# Side-chain replacements in a minibinder for a phage head closure protein

The target was a phage head closure protein from Sphingomonas, or possibly one domain of it.

Target sequence: MKRGKGLSSRLNNEIEIVRKVETDTGTGGSTESWQVLAKVPAEVICLSGREVLTEKVLQGIRVYRITIRHRTDVSEECQVRYGDEDLNIRAALDPKGQREETVILADTDGALPTR

Starting minibinder: GESLEEELEELVEKAKEALKKGSPKTAKAIMLDYLKRRVGLGPSDDAFLIFFAADRLIKEWEKENQ

Co-folded model of the target and the binder:
Amino acid sequence: MKRGKGLSSRLNNEIEIVRKVETDTGTGGSTESWQVLAKVPAEVICLSGREVLTEKVLQGIRVYRITIRHRTDVSEECQVRYGDEDLNIRAALDPKGQREETVILADTDGALPTR
Amino acid sequence: GESLEEELEELVEKAKEALKKGSPKTAKAIMLDYLKRRVGLGPSDDAFLIFFAADRLIKEWEKENQ
Repeated sequence: MKRGKGLSSRLNNEIEIVRKVETDTGTGGSTESWQVLAKVPAEVICLSGREVLTEKVLQGIRVYRITIRHRTDVSEECQVRYGDEDLNIRAALDPKGQREETVILADTDGALPTR
Repeated sequence: GESLEEELEELVEKAKEALKKGSPKTAKAIMLDYLKRRVGLGPSDDAFLIFFAADRLIKEWEKENQ
């Protein structure tokens, strides 16, 4: 069991967090684009196929538990880039409330291309 | 097993009830609260998988009922 240094040793991958921004077109409408919010070290764990009971509901998508150092500016409106994958964020939370880490739950289902 | 399936079903039904009352914010809060409670009881990826499944089922239900 590792504490303190356990988080640092677990963050051995990297992700980009992107957020959608709207740009006013001047014609009463707007366009949407993606702004890189951060590029951070992360633990990325694929959970697909680990629990038989949920596997059929989640068939055809990859689901990830992603852990980063704590931050408060990540929400469902953001997406994650992990390698060549774009991921929708389903939740971003600090499950222990200790402000040490943020856990991002993200998957491939319906993610928009961000590049 | 079956207790995880019952856990998923209960979560989905609570979230649907909130959506039927016109409160999608409450439905999401119910699922997030479930996740925080479940993860706080110990390390387990089961809670995360239940959350993903519930979220997908709720979205599918919303599409069918709009």

All structures and binding outcomes here are computed predictions, with no affinity measurements behind them.

## Step 1: D to S at position 45, F to H at position 52

Together, these replacements in the binder's third helix were predicted to destabilize the complex severely. D45 had formed salt bridges with target R50 and R65, while F52 lay among target L58, V63, Y64, R90, L105, A106 and D107. The variant could not be placed reliably on the target. Losing the charge, putting a polar ring in a largely hydrophobic site, or both could have been responsible.

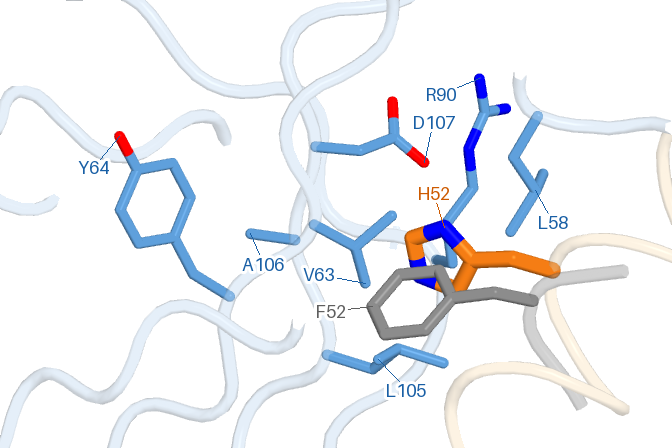
F to H at position 52 near target L58, V63, R90 and L105, with the old side chain gray, the new one orange and target residues blue. These views use one predicted model apiece and draw its polar contacts as dashes; the text goes by what most predictions agree on, which may be fewer bonds.

## Step 2: A to M at position 53, L to V at position 57

The modelled interface deteriorated with this pair. In the third helix, binder A53 had rested against target T54 and V57, and binder L57 against the same valine. The longer methionine met target L53 instead, and the shortened residue 57 kept no consistent contact. Both replacements thus gave up contact with target V57, so neither could be singled out.

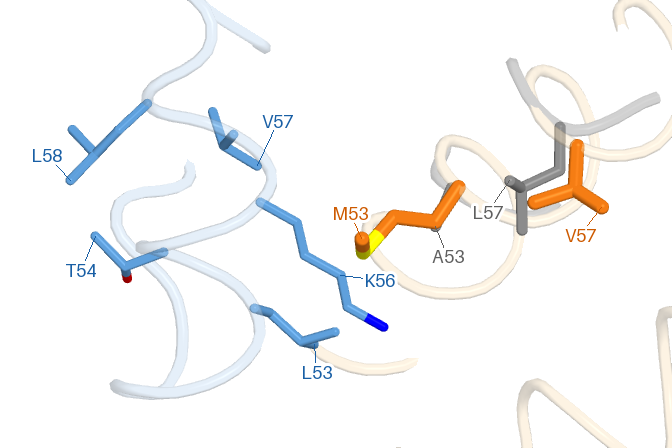
A to M at position 53 and L to V at position 57, beside target L53, T54, V57 and L58.

## Step 3: L to E at position 4, K to R at position 28, K to A at position 36

This combination was computed to be strongly unfavorable. In the binder's second helix, R28 preserved the lysine's salt bridge with target E76 and hydrogen bond to the target R90 backbone, but A36 only grazed target L93, where the lysine had packed. In the first helix, the new E4 paired with target R50, while binder D45 lost its bridge to that arginine. These exchanges did not readily explain so large a drop.

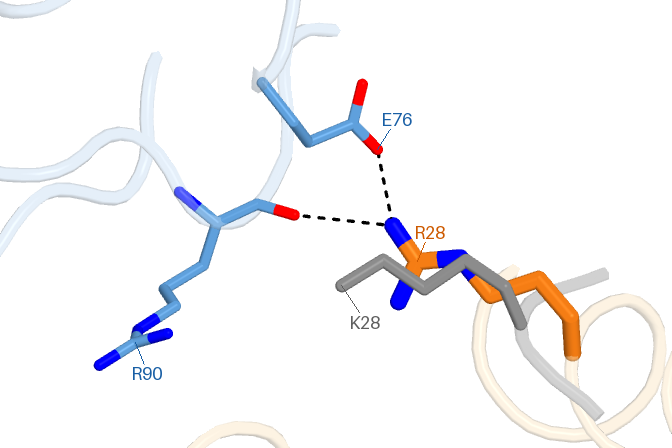
K to R at position 28, with target E76 and R90.

## Step 4: L to G at position 49

Predicted binding was reduced. Binder L49, in the third helix, had nestled against target L47, E51 and T54, whereas glycine only brushed the target. Binder K28 also lost its hydrogen bond to the target R90 backbone. Glycine offers no side chain to bury and tends to weaken helices, and either effect may have mattered.

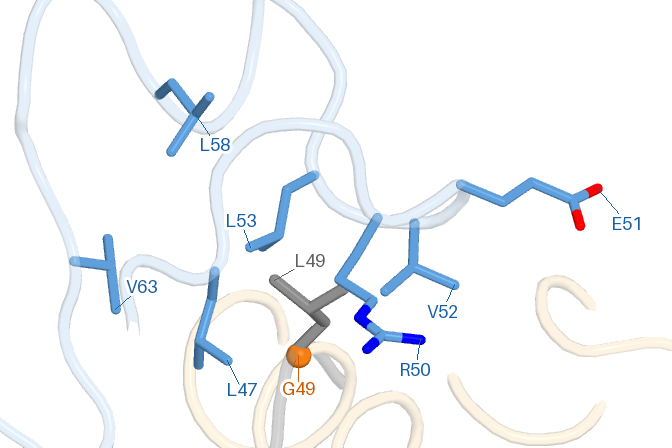
L to G at position 49, among target L47, E51, V52 and L53.

## Step 5: A to L at position 53

The replacement was predicted to destabilize the complex. Leucine kept the alanine's contact with target V57 and traded target T54 for L53. Elsewhere, binder D45 lost its bridge to target R50, and binder F52 parted from target Y64. Extra bulk here probably disturbed the seating of the third helix.

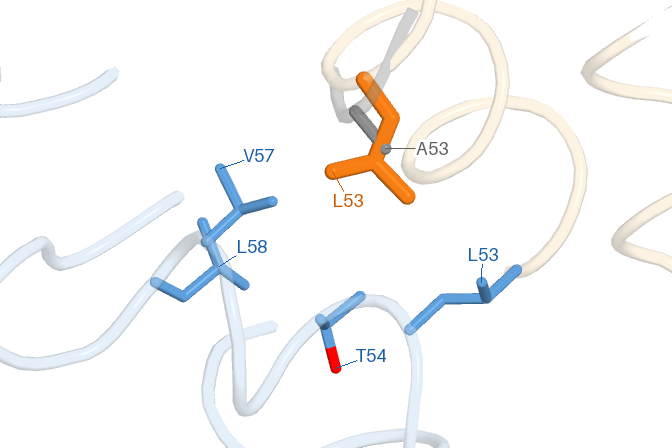
A to L at position 53, next to target L53, T54, V57 and L58.

## Step 6: F to E at position 51, F to H at position 52

The modelled interface deteriorated sharply. Binder F51 had covered target R90, A91 and L105, adjoining the strand surface occupied by binder F52. With both phenylalanines replaced, no dependable binding arrangement emerged. A glutamate might seem a good partner for target R90, but the pair of polar side chains probably suited this hydrophobic patch poorly.

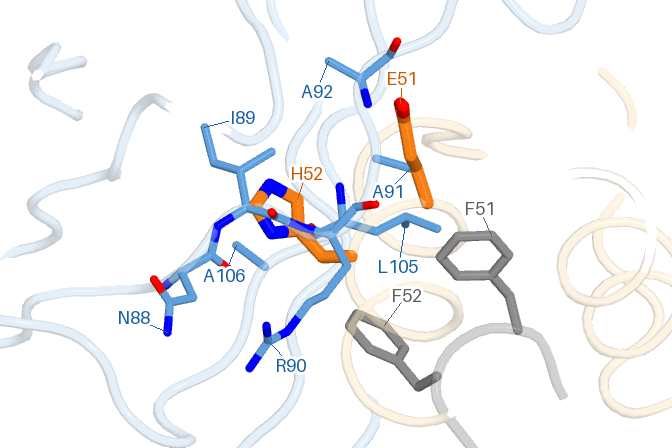
F to E at position 51 and F to H at position 52, overlaid on the earlier design's pose near target R90, A91 and L105.

## Step 7: L to T at position 49, D to Q at position 55

Predicted binding was greatly reduced. Binder L49 had leaned on target L47, E51 and T54, while binder D55, farther along the helix, had only skimmed target R90. The variant's position on the target was too uncertain to read contacts from. Threonine is smaller and less suited to helices than leucine, and glutamine removed a charge near an arginine, but their effects could not be separated.

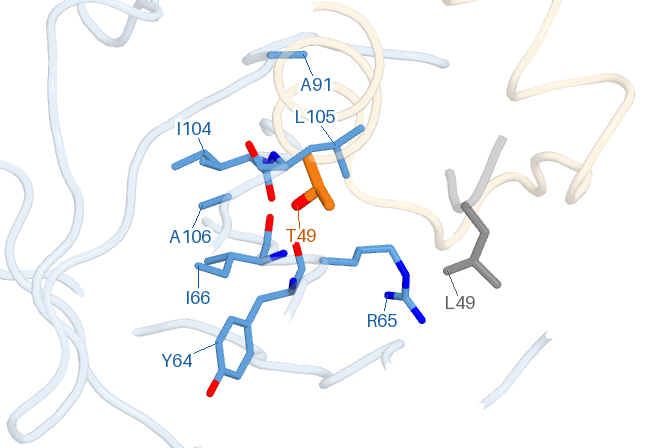
L to T at position 49, overlaid on the earlier design's pose with target Y64, R65, I66 and L105.

## Step 8: D to R at position 45, F to L at position 52

These replacements were computed to be highly unfavorable. Binder R45 lost the aspartate's salt bridges and brought a positive charge to a site served by target R50 and R65. Binder L52 still met target L58, V63, R90 and L105, but no longer reached Y64, A106 or D107. Both the charge reversal and the poorer filling were plausible causes.

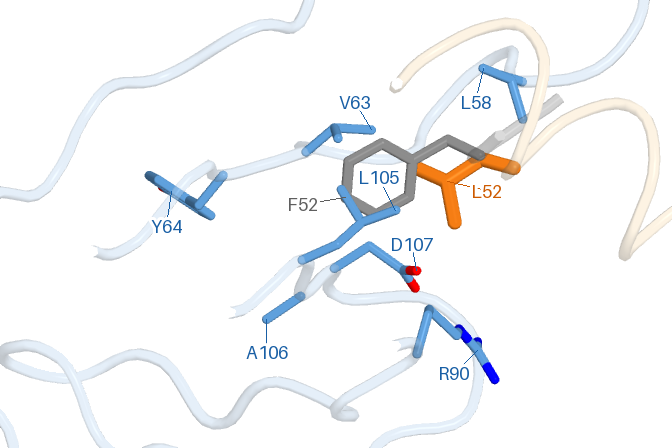
F to L at position 52, surrounded by target L58, V63, Y64, R90, L105, A106 and D107.

## Step 9: A to I at position 47, F to Y at position 48

The modelled interface improved, and this variant became the running best. Binder position 47, in the third helix, had no lasting target contact before or after. Binder Y48 kept the phenylalanine's contacts with target R65, V103 and L105, but not L47. Tyrosine may suit a site bordered by arginine, and isoleucine may have helped the binder's own packing, but the contacts did not explain the gain.

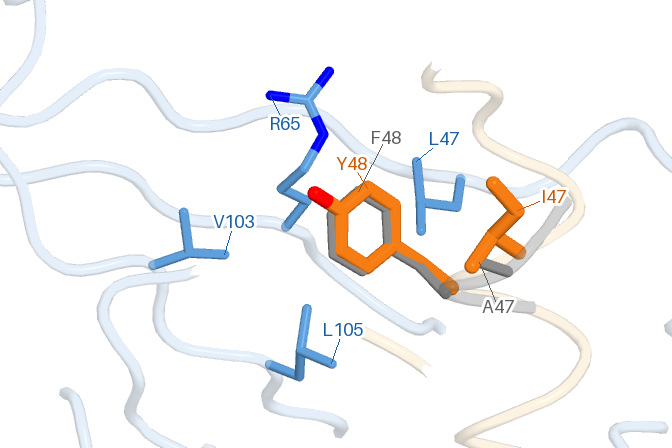
F to Y at position 48 and A to I at position 47, with target L47, R65, V103 and L105.

## Step 10: D to H at position 45

Made on the new running best, this replacement was computed to be unfavorable. Binder D45 had touched target L47 and formed a salt bridge with target R65. Histidine lay against target I45 and L47 but lost the bridge. This lone change suggested that the negative charge was worth more than the added packing.

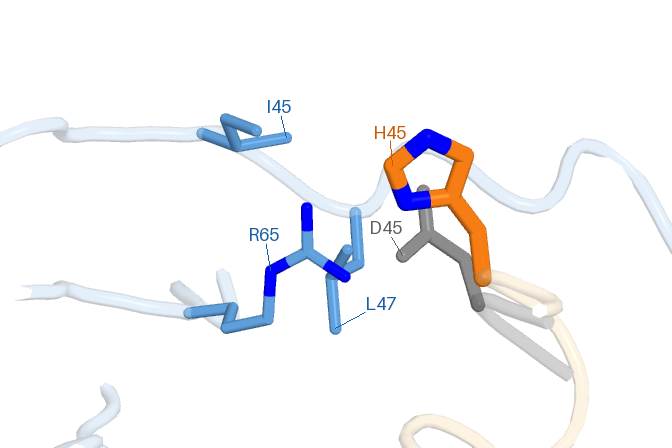
D to H at position 45, beside target I45, L47 and R65.

## Step 11: L to K at position 8

Lysine here was predicted to stabilize the complex and was carried forward. Binder L8, in the first helix, had made only glancing contact with target L53, whereas K8 formed a salt bridge with target E55. Binder V39 also took over from K36 against target L93. The gain probably came from giving an underused position a charge complementary to its surroundings.

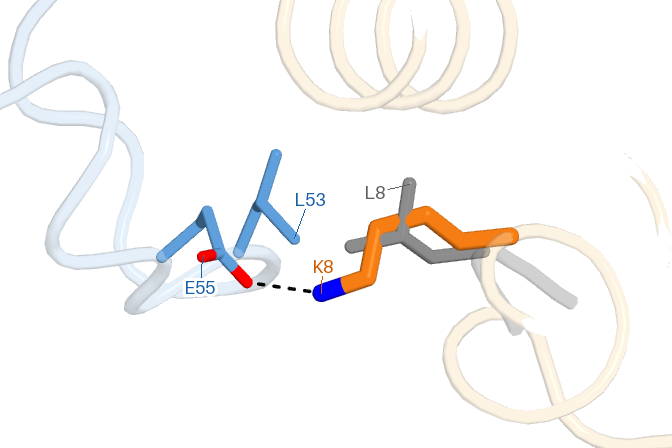
L to K at position 8, near target L53 and E55.

## Step 12: T to K at position 26

Predicted binding was essentially unchanged, and the running best stayed as it was. Neither side chain at this position in the binder's second helix engaged the target consistently, so the added charge had no evident partner. Binder F52 lost its contact with target Y64, and binder D55 its bridge to target R90, at no apparent cost.

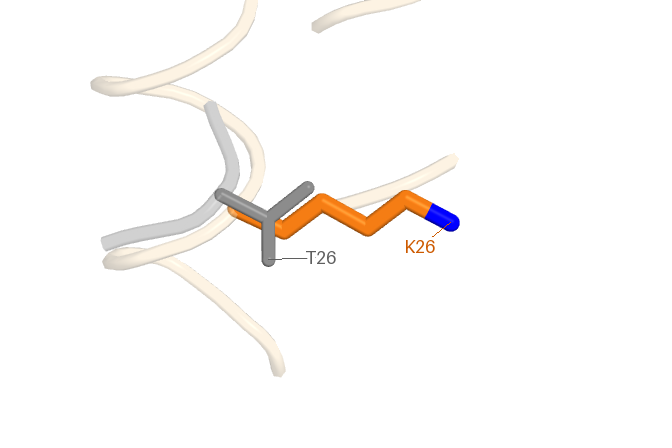
T to K at position 26, with no target residue near enough to be drawn.

## Step 13: E to Q at position 5, F to M at position 52

This pair left predicted binding about the same and was not kept. In the binder's first helix, Q5 removed a negative charge near target E55. Binder M52 retained the phenylalanine's contacts with target V63, R90, L105, A106 and D107, losing L58 and Y64. A flexible hydrophobic chain apparently could stand in for the ring, although relief of repulsion at position 5 might have masked a cost.

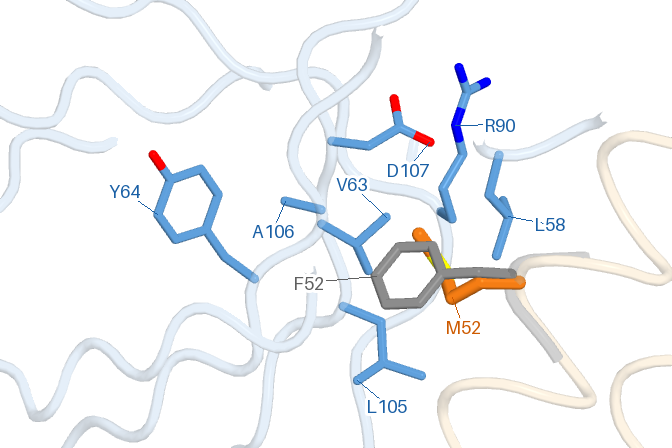
F to M at position 52, among target L58, V63, Y64, R90, L105, A106 and D107.

## Step 14: A to Y at position 53

Tyrosine was predicted to destabilize the complex markedly. In the running best, binder A53 sat against target E55 and L58. The ring met target E55 and V57 instead, and neighboring binder F52 lost target L58 too. As with leucine and methionine, the larger side chain probably left the target's loop too little room to lie close.

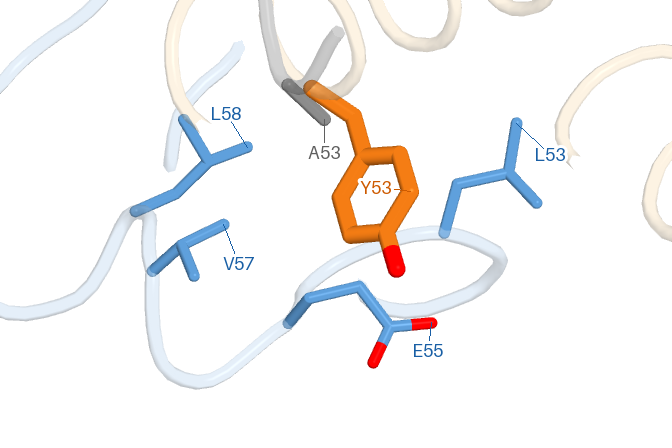
A to Y at position 53, beside target L53, E55, V57 and L58.

## Step 15: K to A at position 28, D to L at position 46, E to M at position 60

The modelled interface deteriorated drastically. Binder K28 had been paired with target E76, and binder D46 with target R50, while binder E60 had only lightly touched target V57. No trustworthy placement was found for the variant. Removing salt bridges from both the second and third helices was a likely cause, though no replacement was tested alone.

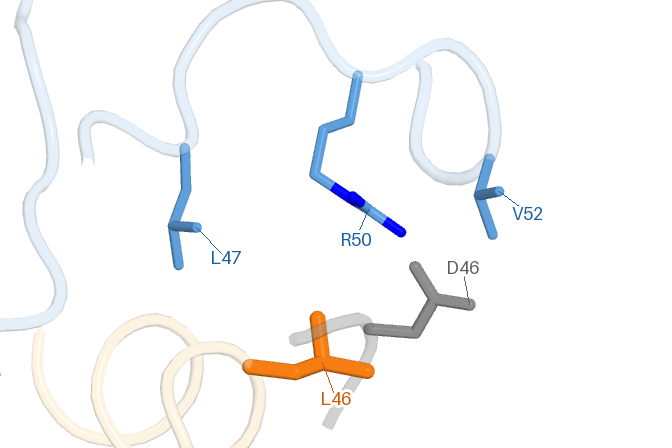
D to L at position 46, overlaid on the earlier design's pose near target L47, R50 and V52.

## Step 16: F to Y at position 51

Predicted binding was reduced. Binder Y51 kept the ring's contacts with target R90, A91 and L105 and added a hydrogen bond to the R90 backbone. However, the binder shifted, gaining first-helix contacts while its K28 lost target E76, its L35 lost target L105 and its D45 lost target L47. Accommodating the hydroxyl seemed to cost more than the new bond returned.

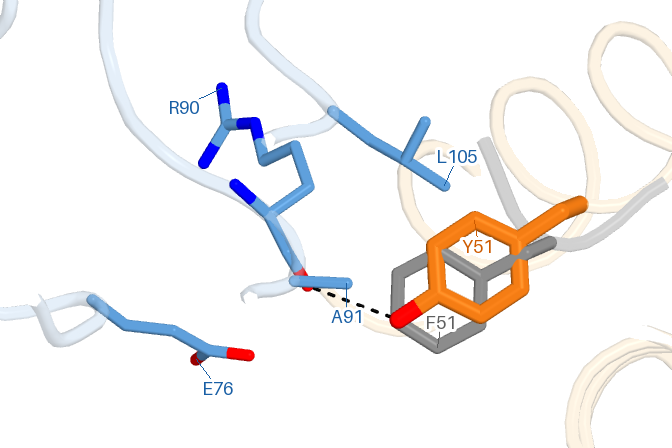
F to Y at position 51, with target E76, R90, A91 and L105.

## Step 17: E to K at position 13, L to M at position 32, K to R at position 59

This set was computed to be favorable and became the running best. Binder position 13 remained without a regular target contact. In the second helix, M32 settled against target A91, which leucine had scarcely reached. In the third, R59 stayed near the like-charged target R90, as lysine had, but now packed against it and formed salt bridges with target D107 and D109. Arginine's broad charged group suits such an acidic pair, though the gain could not be assigned to one replacement.

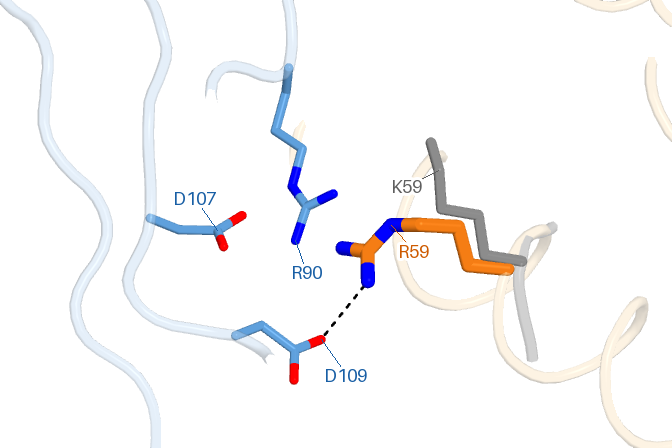
K to R at position 59, near target R90, D107 and D109.

## Step 18: P to R at position 43

Predicted binding was effectively unchanged, so the replacement was not retained. Binder P43, in the loop before the third helix, had just grazed target P95, and arginine found no steady partner. Binder Y48 gained contact with target V103 while binder V39 lost target L93 and P95. The position appeared peripheral to the interface.

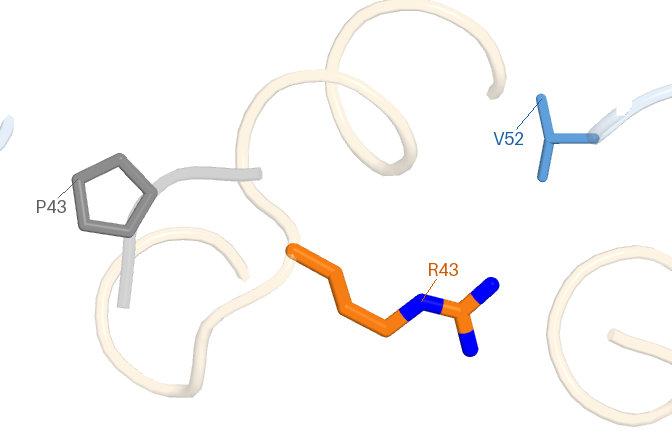
P to R at position 43, with the old binder overlaid on the new pose and target V52 drawn.

## Step 19: L to Y at position 49, R to N at position 56

Together, these replacements were predicted to destabilize the complex greatly. Binder L49 had touched target L47 and R50. Tyrosine spread along that loop as far as target V57 and hydrogen-bonded to the target G49 backbone. Binder R56 had hydrogen-bonded to the backbone of target V57 and Q59, lain against I61 and bridged to D109, whereas N56 touched only target K56. The binder shifted, and its F52 lost target L58 and Y64. The lost arginine network, the bulkier ring or both probably outweighed the new contacts.

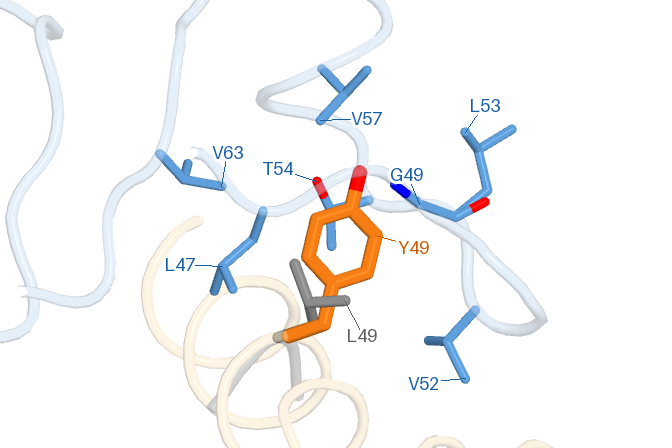
L to Y at position 49, alongside target L47, G49, V52, L53, T54 and V57.

## The final design

The best design overall came from step 17. It carried L to K at position 8, E to K at 13, L to M at 32, A to I at 47, F to Y at 48 and K to R at 59. Its predicted binding was greatly improved over the start, and its interface was modelled with confidence.

Final minibinder: GESLEEEKEELVKKAKEALKKGSPKTAKAIMMDYLKRRVGLGPSDDIYLIFFAADRLIREWEKENQ

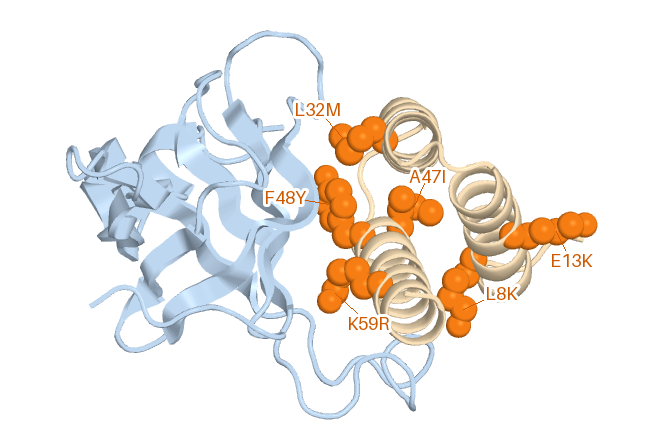
The whole final complex, with the target pale blue, the binder pale orange and side chains that differ from the start shown as orange spheres.

## What this target wants from a binder

The predictions favored a hydrophobic center on the binder's third helix, with Y48, F51 and F52 covering the target's strands around V63, R65, R90 and L105. Position 52 suited phenylalanine and perhaps methionine, and position 51 did better without a hydroxyl. Against the target's loop, leucine was preferred at binder position 49 and a small alanine at 53. On the second helix, hydrophobic M32, L35 and V39 extended the contact over target A91, L93 and P95.

Around that center, the predictions favored complementary charges: binder D45 and D46 facing target R65 and R50, D55 facing target R90, K28 facing target E76, and R56 and R59 facing the target's acidic D107–D109 stretch. Lysine at binder position 8 also helped, although its bridge to target E55 was not among the final modelled contacts.

The computed outcomes argued against bulk at position 53, glycine at 49 and loss of the acid at 45. Less directly, since those replacements came in combinations, they also argued against polar residues at 51 and 52 and against shortening R56.